The binder covers a patch of a helix-turn-helix protein from Hyphomicrobiales where helices meet a tryptophan-bearing loop, a surface of exposed aromatic and aliphatic side chains mixed with polar and charged ones. The changes in binding described here are computed predictions, as are the structures, and none has been measured.

Target: MAHVSSHTSVQPDEWLCTKEVARLTKLSPSLYEKARLPGRWNGLPWYKIGGRVLYRKSEVLAWMDSFRIEGGVRHV

Starting nanobody: QVQLQESGGGLVQAGGSLRLSCAASGNTSSINAVGWYRQAPGKERELVASIYRNGVTIYADSVKGRFTISRDNAKNTVYLQMNSLKPEDTAVYYCAAVLLDYDSSGYIVPGGINYWGQGTQVTVSS

Modelled complex:
Amino acid sequence: MAHVSSHTSVQPDEWLCTKEVARLTKLSPSLYEKARLPGRWNGLPWYKIGGRVLYRKSEVLAWMDSFRIEGGVRHV
Amino acid sequence: QVQLQESGGGLVQAGGSLRLSCAASGNTSSINAVGWYRQAPGKERELVASIYRNGVTIYADSVKGRFTISRDNAKNTVYLQMNSLKPEDTAVYYCAAVLLDYDSSGYIVPGGINYWGQGTQVTVSS
């Protein structure tokens, strides 16, 4: 499977800073900063690389996709 | 309102295996992600593995190839299979869930509501 799709391991996965994640997802940077506080978890992994907080773009997109509504799940 | 109950911890020899279980009850249809964290004495709690509602899994580098997270939807239970255990895996393991949540206007609130289990001790003897 991976051998027929040059887009898997060779499709460049981007490293994003918090500001870039916020722009990509249309959500506030504060949301991501608060999720990094001790004891907090929003389901999105993050990395500390070279003294910087970075995110893997593919994981951000997978996290956003997890919010897809499939109908009837929540009623107010 | 979700309750999480961990089980499966214990004492095991290095090189051995354990399977942890996280049974969820209550409003489980709202769970977006379940993850396992661990905290060793004197260390900060760290993510071990997580699984999203869409089946995608994430692993800490220190456990890749040794641990496997999986889900049984019929039992509302997430498992952590831990193989080739090492003394440095000794910690209290916590199950955590993030729920989908909605504001009063019906929009999703990302980051949702966190629920944590009480933890289960894993001790790996050398």
């Amino acid at each position: 499977m991976a051998h027929v799709s040059s887009h898997t391991s060779v499709q460049p996965d981007e490293w994003l800073c918090t500001k870039e994640v916020a722009r990509l997802t249309k959500l506030s940077p504060s949301l991501y900063e608060k999720a990094r506080l001790p004891g907090r978890w929003n389901g999105l992994p993050w990395y500390k690389i070279g003294g910087r907080v970075l995110y893997r773009k593919s994981e951000v997109l997978a996290w956003m996709d997890s919010f897809r509504i499939e109908g009837g799940v929540r009623h107010v | 309102q979700v309750q999480l109950q961990e089980s499966g911890g214990g004492l095991v020899q290095a090189g051995g295996s354990l399977r942890l279980s996280c049974a969820a009850s209550g409003n489980t249809s709202s769970i977006n992600a379940v993850g396992w964290y661990r905290q060793a004495p004197g260390k900060e709690r760290e993510l071990v593995a997580s699984i999203y509602r869409n089946g995608v899994t994430i692993y800490a580098d220190s456990v890749k190839g040794r641990f496997t997270i999986s889900r049984d939807n019929a039992k509302n239970t997430v498992y952590l299979q831990m193989n080739s255990l090492k003394p440095e895996d000794t910690a209290v393991y916590y199950c955590a869930a993030v729920l989908l949540d909605y504001d009063s206007s019906g929009y999703i609130v990302p980051g949702g509501i966190n629920y944590w289990g009480q933890g289960t001790q894993v001790t790996v003897s050398s």

Numbering runs sequentially along each chain, with no antibody scheme. At the start, binder A33, Y37, S50, A96 and V98 surround W41 in the target's loop. CDR2 lies along the target helix bearing E59, A62, W63 and S66, while CDR3 covers target F67 and reaches L27 and L31. Each candidate is compared with the baseline, the best design so far, which is initially this nanobody.

S29N/L100S ranks lower than the baseline. Binder S29 in CDR1 has no lasting hold on the target, whereas L100 in CDR3 rests against target F67. The variant cannot be placed reliably, so its contacts are unknown. A small polar serine would cover a phenyl ring poorly, which makes L100S the likelier cause.

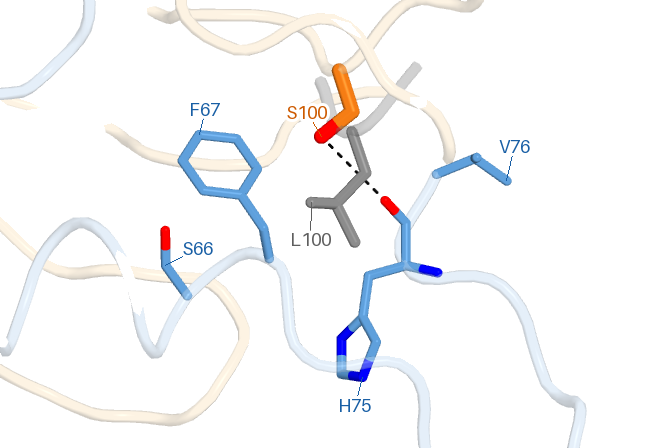
L100S near target S66 and F67, with the old side chain in gray, the new one in orange and target residues in blue. Only one of the repeated predictions is pictured each time, with dashes for its possible hydrogen bonds; the discussion ignores those that don't recur across predictions.

With N32D/N54F, predicted affinity is lower. Binder N32 in CDR1 hydrogen-bonds to target S66 and lies against F67, while N54 in CDR2 only grazes target A62, D65 and S66. No dependable complex emerges. Aspartate would bring charge beside an aromatic ring, and phenylalanine would add bulk at a polar edge, so either could contribute.

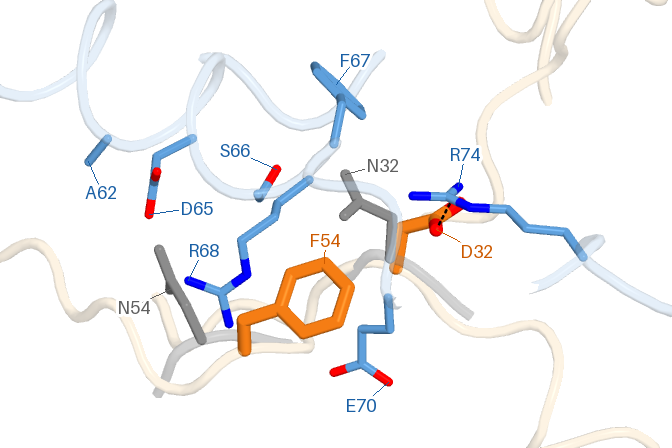
N32D and N54F with target A62, D65, S66 and F67.

L100I/Y102L comes out behind in the prediction. These CDR3 residues meet target F67 and R74 respectively, and the variant's placement is uncertain. Both replacements are hydrophobic, so shape may be the issue: isoleucine branches closer to the backbone, and leucine lacks the flat face that tyrosine can offer an arginine.

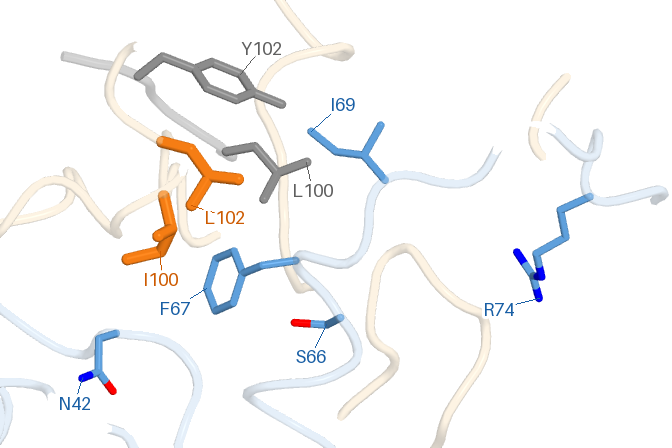
L100I and Y102L with target F67, I69 and R74.

I58V/P110D is much less likely to bind, by the model. Binder I58 in CDR2 touches target P45 and E59, and P110 in CDR3 sits among target L27, L31, W63 and F67. The model finds no convincing arrangement for the variant. Putting a carboxylate into that hydrophobic cluster is probably costlier than trimming a methyl group from position 58.

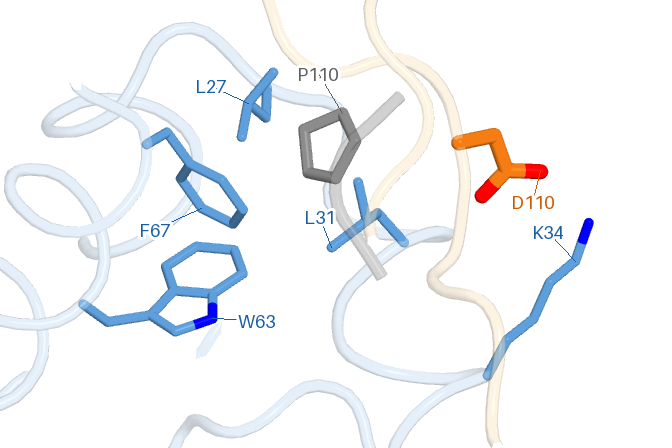
P110D among target L27, L31, W63 and F67, with the variant laid onto the earlier design's pose.

The V98P/I108L pair is predicted to be harmful. In the baseline's CDR3, V98 contacts target W41 and N42, and I108 contacts target F67 and I69. With no trustworthy pose to inspect, one possibility is that proline, which lacks an amide hydrogen, distorts the base of the loop next to the target's tryptophan.

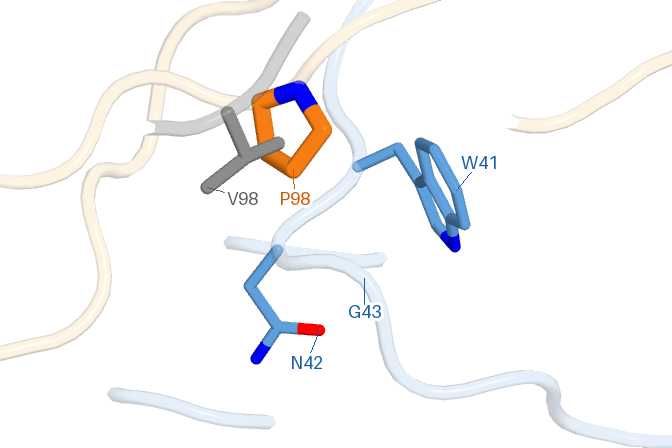
V98P beside target W41, N42 and G43.

Y52L/I58N comes out ahead in the prediction and becomes the baseline. Leucine at CDR2 position 52 gives up tyrosine's hydrogen bond to the backbone of target G43 and its contact with A62, but still touches G43, W63 and S66. Binder N58 keeps target P45 and lets go of E59. Meanwhile, the binder's unchanged N54 gains hydrogen bonds to target D65 and the A62 backbone. The smaller side chains may let CDR2 settle closer to the helix.

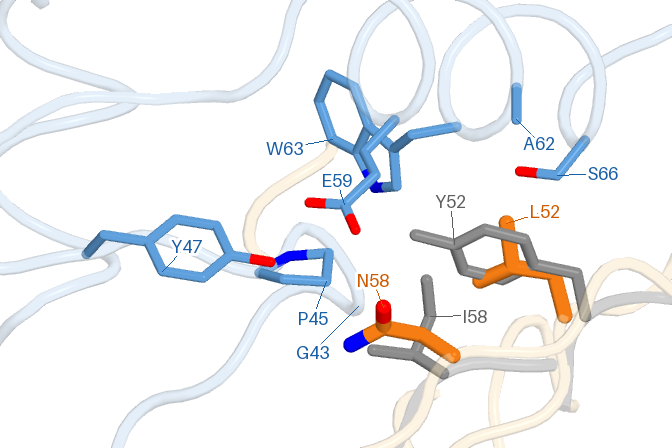
Y52L and I58N with target G43, P45, E59, W63 and S66.

For I108P/N114D, predicted affinity is lower. Position 108 trades its contact with target F67 for one with I69. Binder N114, late in CDR3, lies against target R40 and W41 and hydrogen-bonds to the W41 backbone, while D114 holds nothing consistently. That lost grip on the target's loop may explain the drop in this combination.

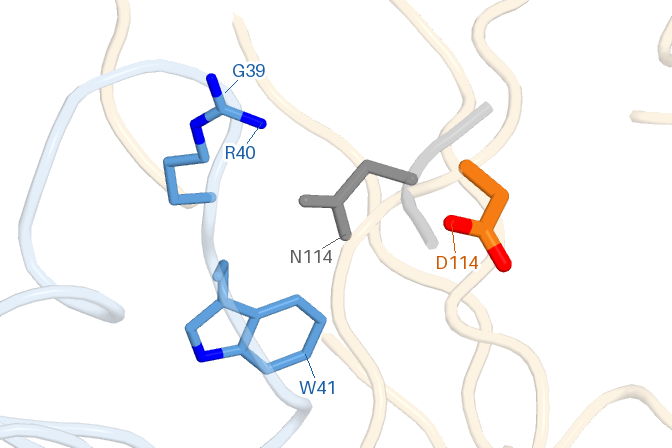
N114D near target G39, R40 and W41.

Y107R/I108P ranks higher, and both swaps are carried forward. Neither tyrosine nor arginine at CDR3 position 107 engages the target steadily here, and P108 touches target F67 just as isoleucine does. The contacts do not explain the gain. Proline may stiffen the loop, but it also appears in the previous candidate, so its value may depend on its partner.

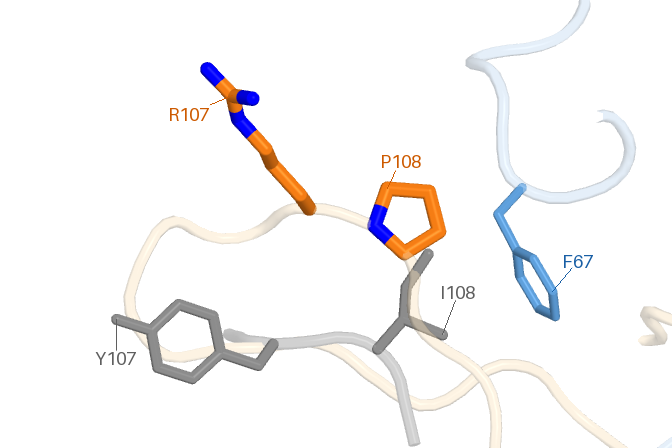
Y107R and I108P with target F67.

L52F/N54R falls far behind in the prediction. Binder L52 fits against target G43, W63 and S66, and N54 bonds to target D65 and the A62 backbone. The variant has no well-defined position on the target. Although arginine could in principle pair with D65, both replacements are larger and may crowd this closely fitted part of CDR2.

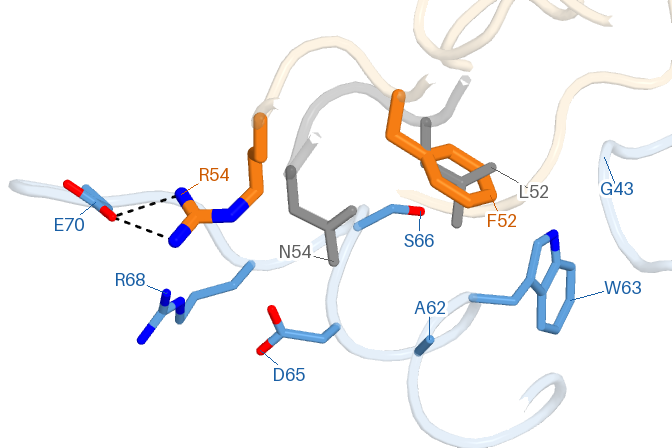
L52F and N54R with target G43, A62, W63, D65 and S66.

N32I/P110G is less likely to bind, by the model. Binder I32 still touches target F67 but cannot hydrogen-bond to S66. Glycine at 110, having no side chain, gives up proline's place in the hydrophobic cluster and only brushes target L31, K34 and R40. The binder shifts: P108 reaches target L27, while Y37 and A96 leave target W41 and N114 leaves R40. The swaps seem to loosen the interface well beyond their own sites.

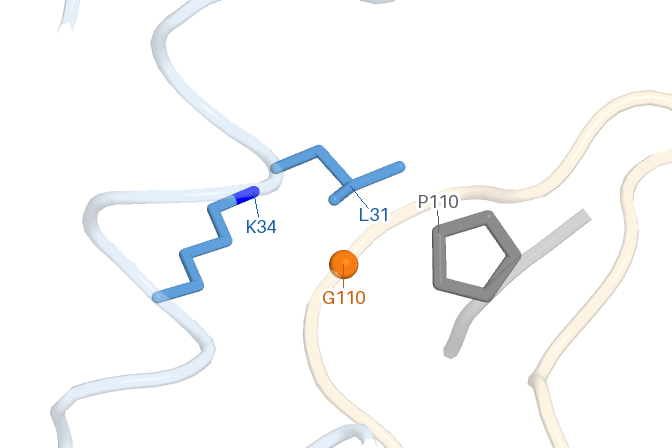
P110G near target L31 and K34, with the old binder laid onto the new pose.

L52V/R53V ranks far lower. Binder R53 in CDR2 hydrogen-bonds to the backbone of target S66 and R68, next to L52 and its contact with target W63. The resulting complex is too uncertain to read. Valine has no polar side chain to replace arginine's, and at 52 it may be too short to reach the helix.

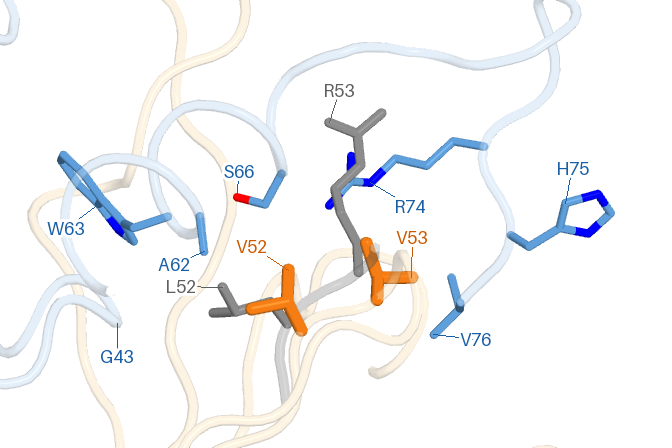
L52V and R53V with target G43, W63, S66 and R74.

Predicted affinity is much lower for S50Y/N54A, which also lacks a credible pose. Binder S50 in CDR2 sits directly against target W41, where a tyrosine would probably collide with the indole ring. Alanine at 54, for its part, has no amide with which to bond to target D65 and the A62 backbone.

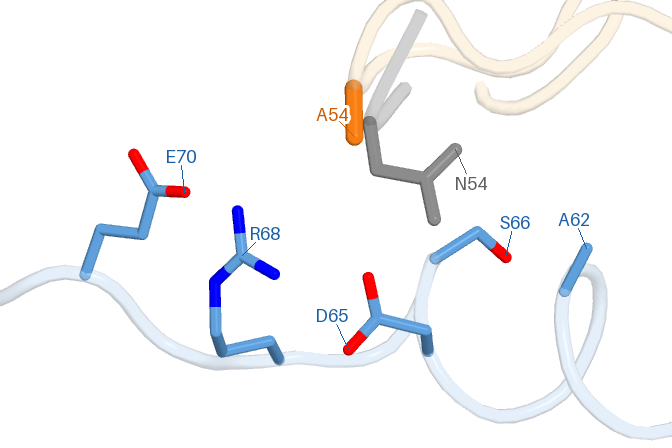
N54A beside target A62, D65 and S66.

N54F/P108L comes out behind in the prediction. Binder F54 lies against target S66, R68 and E70, but the hydrogen bonds to A62 and D65 are gone. L108 touches target F67 as proline does. Binder L52 picks up target A62, yet A33 and A96 lose target W41, and framework W116 loses its bond to the target G39 backbone. The added nonpolar contact apparently fails to make up for these losses.

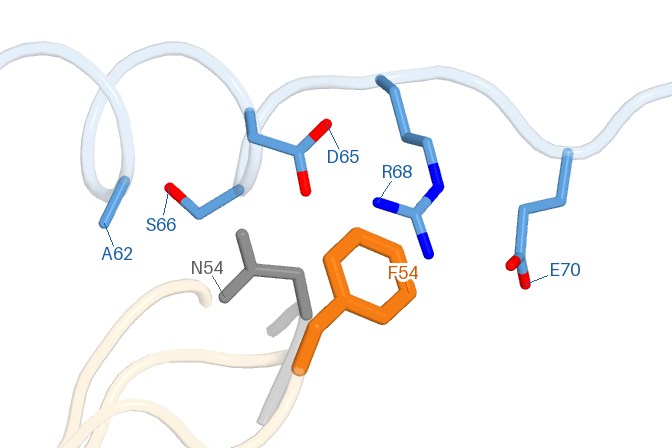
N54F with target A62, D65, S66, R68 and E70.

I113S/N114D is predicted to be helpful and becomes the baseline. CDR3 position 113 makes no stable target contact with either residue. At 114, asparagine's hydrogen bonds to target R40 and the W41 backbone give way to a salt bridge with R40. Framework L47 gains target P45, although P110 loses target L27 and L31. The charge pair is a plausible source of the gain, but N114D forms no such bridge in the earlier I108P/N114D candidate, so its surroundings seem to matter.

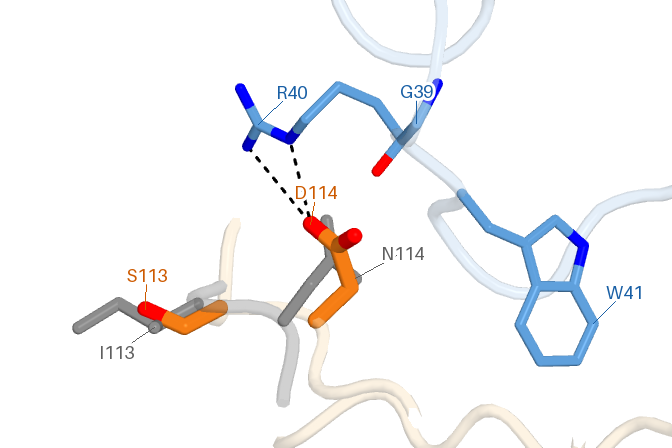
N114D with target G39, R40 and W41.

N54D/N58V is predicted to be very harmful. In this baseline, binder N54 bonds to target D65 and the A62 backbone, and N58 touches target P45 and bonds to E59. The model cannot settle the variant on the target. Aspartate at 54 would replace a hydrogen-bond donor with a negative charge facing D65, and valine could not keep the bond to E59.

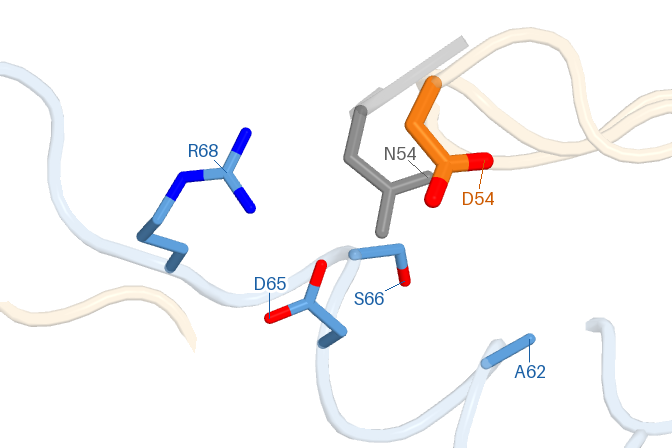
N54D beside target A62, D65 and S66.

R53F/D114Y is far less likely to bind, by the model, and its placement is unreliable. Binder R53 bonds to the backbone of target S66 and R68, and D114 pairs with target R40. Neutral aromatic rings would likely forfeit these polar links on both sides of the interface at once.

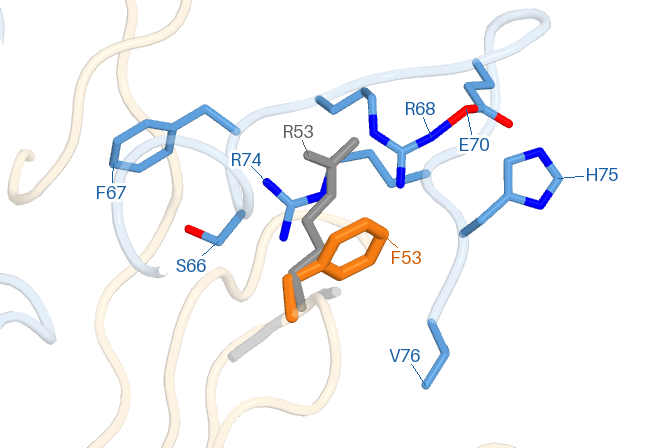
R53F near target S66, F67, R68 and R74.

V34M/N58Y ranks higher, and both swaps are kept. CDR1 position 34 only skims target W41 before and after. Binder Y58 exchanges asparagine's hydrogen bond to target E59 for close contact with it, while staying against P45, a good partner for an aromatic ring. Elsewhere, binder P110 regains target L27, D114 bonds to the target W41 backbone, and W116 meets W41. Tyrosine is the more visible contributor, though methionine could be adjusting the binder's core.

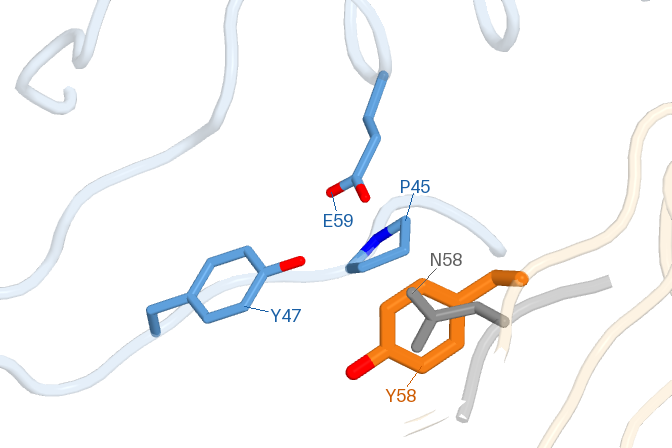
N58Y with target P45, Y47 and E59.

R53H/D114N comes out far behind in the prediction. Binder H53 abandons the backbone of target S66, bonding to R74 and touching V76 instead. N114 keeps the bond to the target W41 backbone but has no salt bridge with R40. Binder P108 and P110 gain target F67 and L31 respectively, while L47 loses target P45 and W116 loses W41. Since earlier baselines accommodate N114, the loss of R53 may be an important part of the drop.

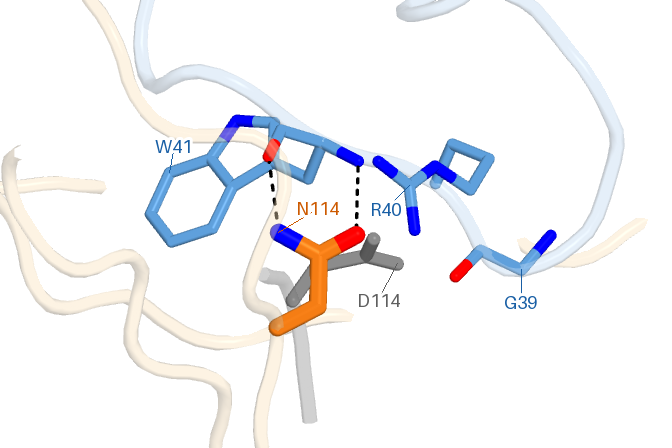
D114N with target G39, R40 and W41.

The best design overall is therefore the V34M/N58Y candidate. It differs from the start by V34M/Y52L/I58Y/Y107R/I108P/I113S/N114D, ranks far higher in predicted binding and has a confidently modelled interface.

Final nanobody: QVQLQESGGGLVQAGGSLRLSCAASGNTSSINAMGWYRQAPGKERELVASILRNGVTYYADSVKGRFTISRDNAKNTVYLQMNSLKPEDTAVYYCAAVLLDYDSSGRPVPGGSDYWGQGTQVTVSS

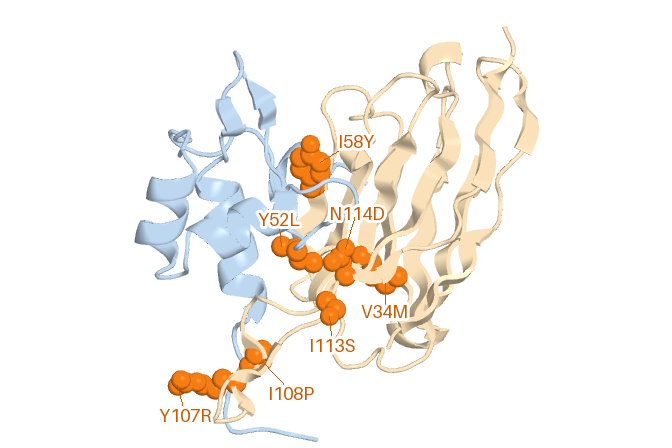
The final complex, with the target in pale blue, the binder in pale orange and side chains that differ from the start as orange spheres.

The predictions favor a binder that encloses target W41, with small residues at 33, 50 and 96, valine at 98, and framework Y37, L47 and W116 completing the pocket. Beside it, an aspartate at 114 can pair with target R40. Target F67 and its hydrophobic neighbors are best matched by binder L100 and P110, while R107 and P108 meet target I69 in the final model. Along the target helix, the preferred set is a leucine at 52 against W63, an arginine at 53 bonding to the S66 backbone, asparagines at 32 and 54 bonding to S66 and D65 respectively, and a tyrosine at 58 over P45 and E59.

The predictions argue against bulk at binder position 50, proline at 98, charge or glycine at 110, and replacing N32, R53, N54 or L100. Every swap comes with a partner, so these preferences are inferences from pairs and their contacts.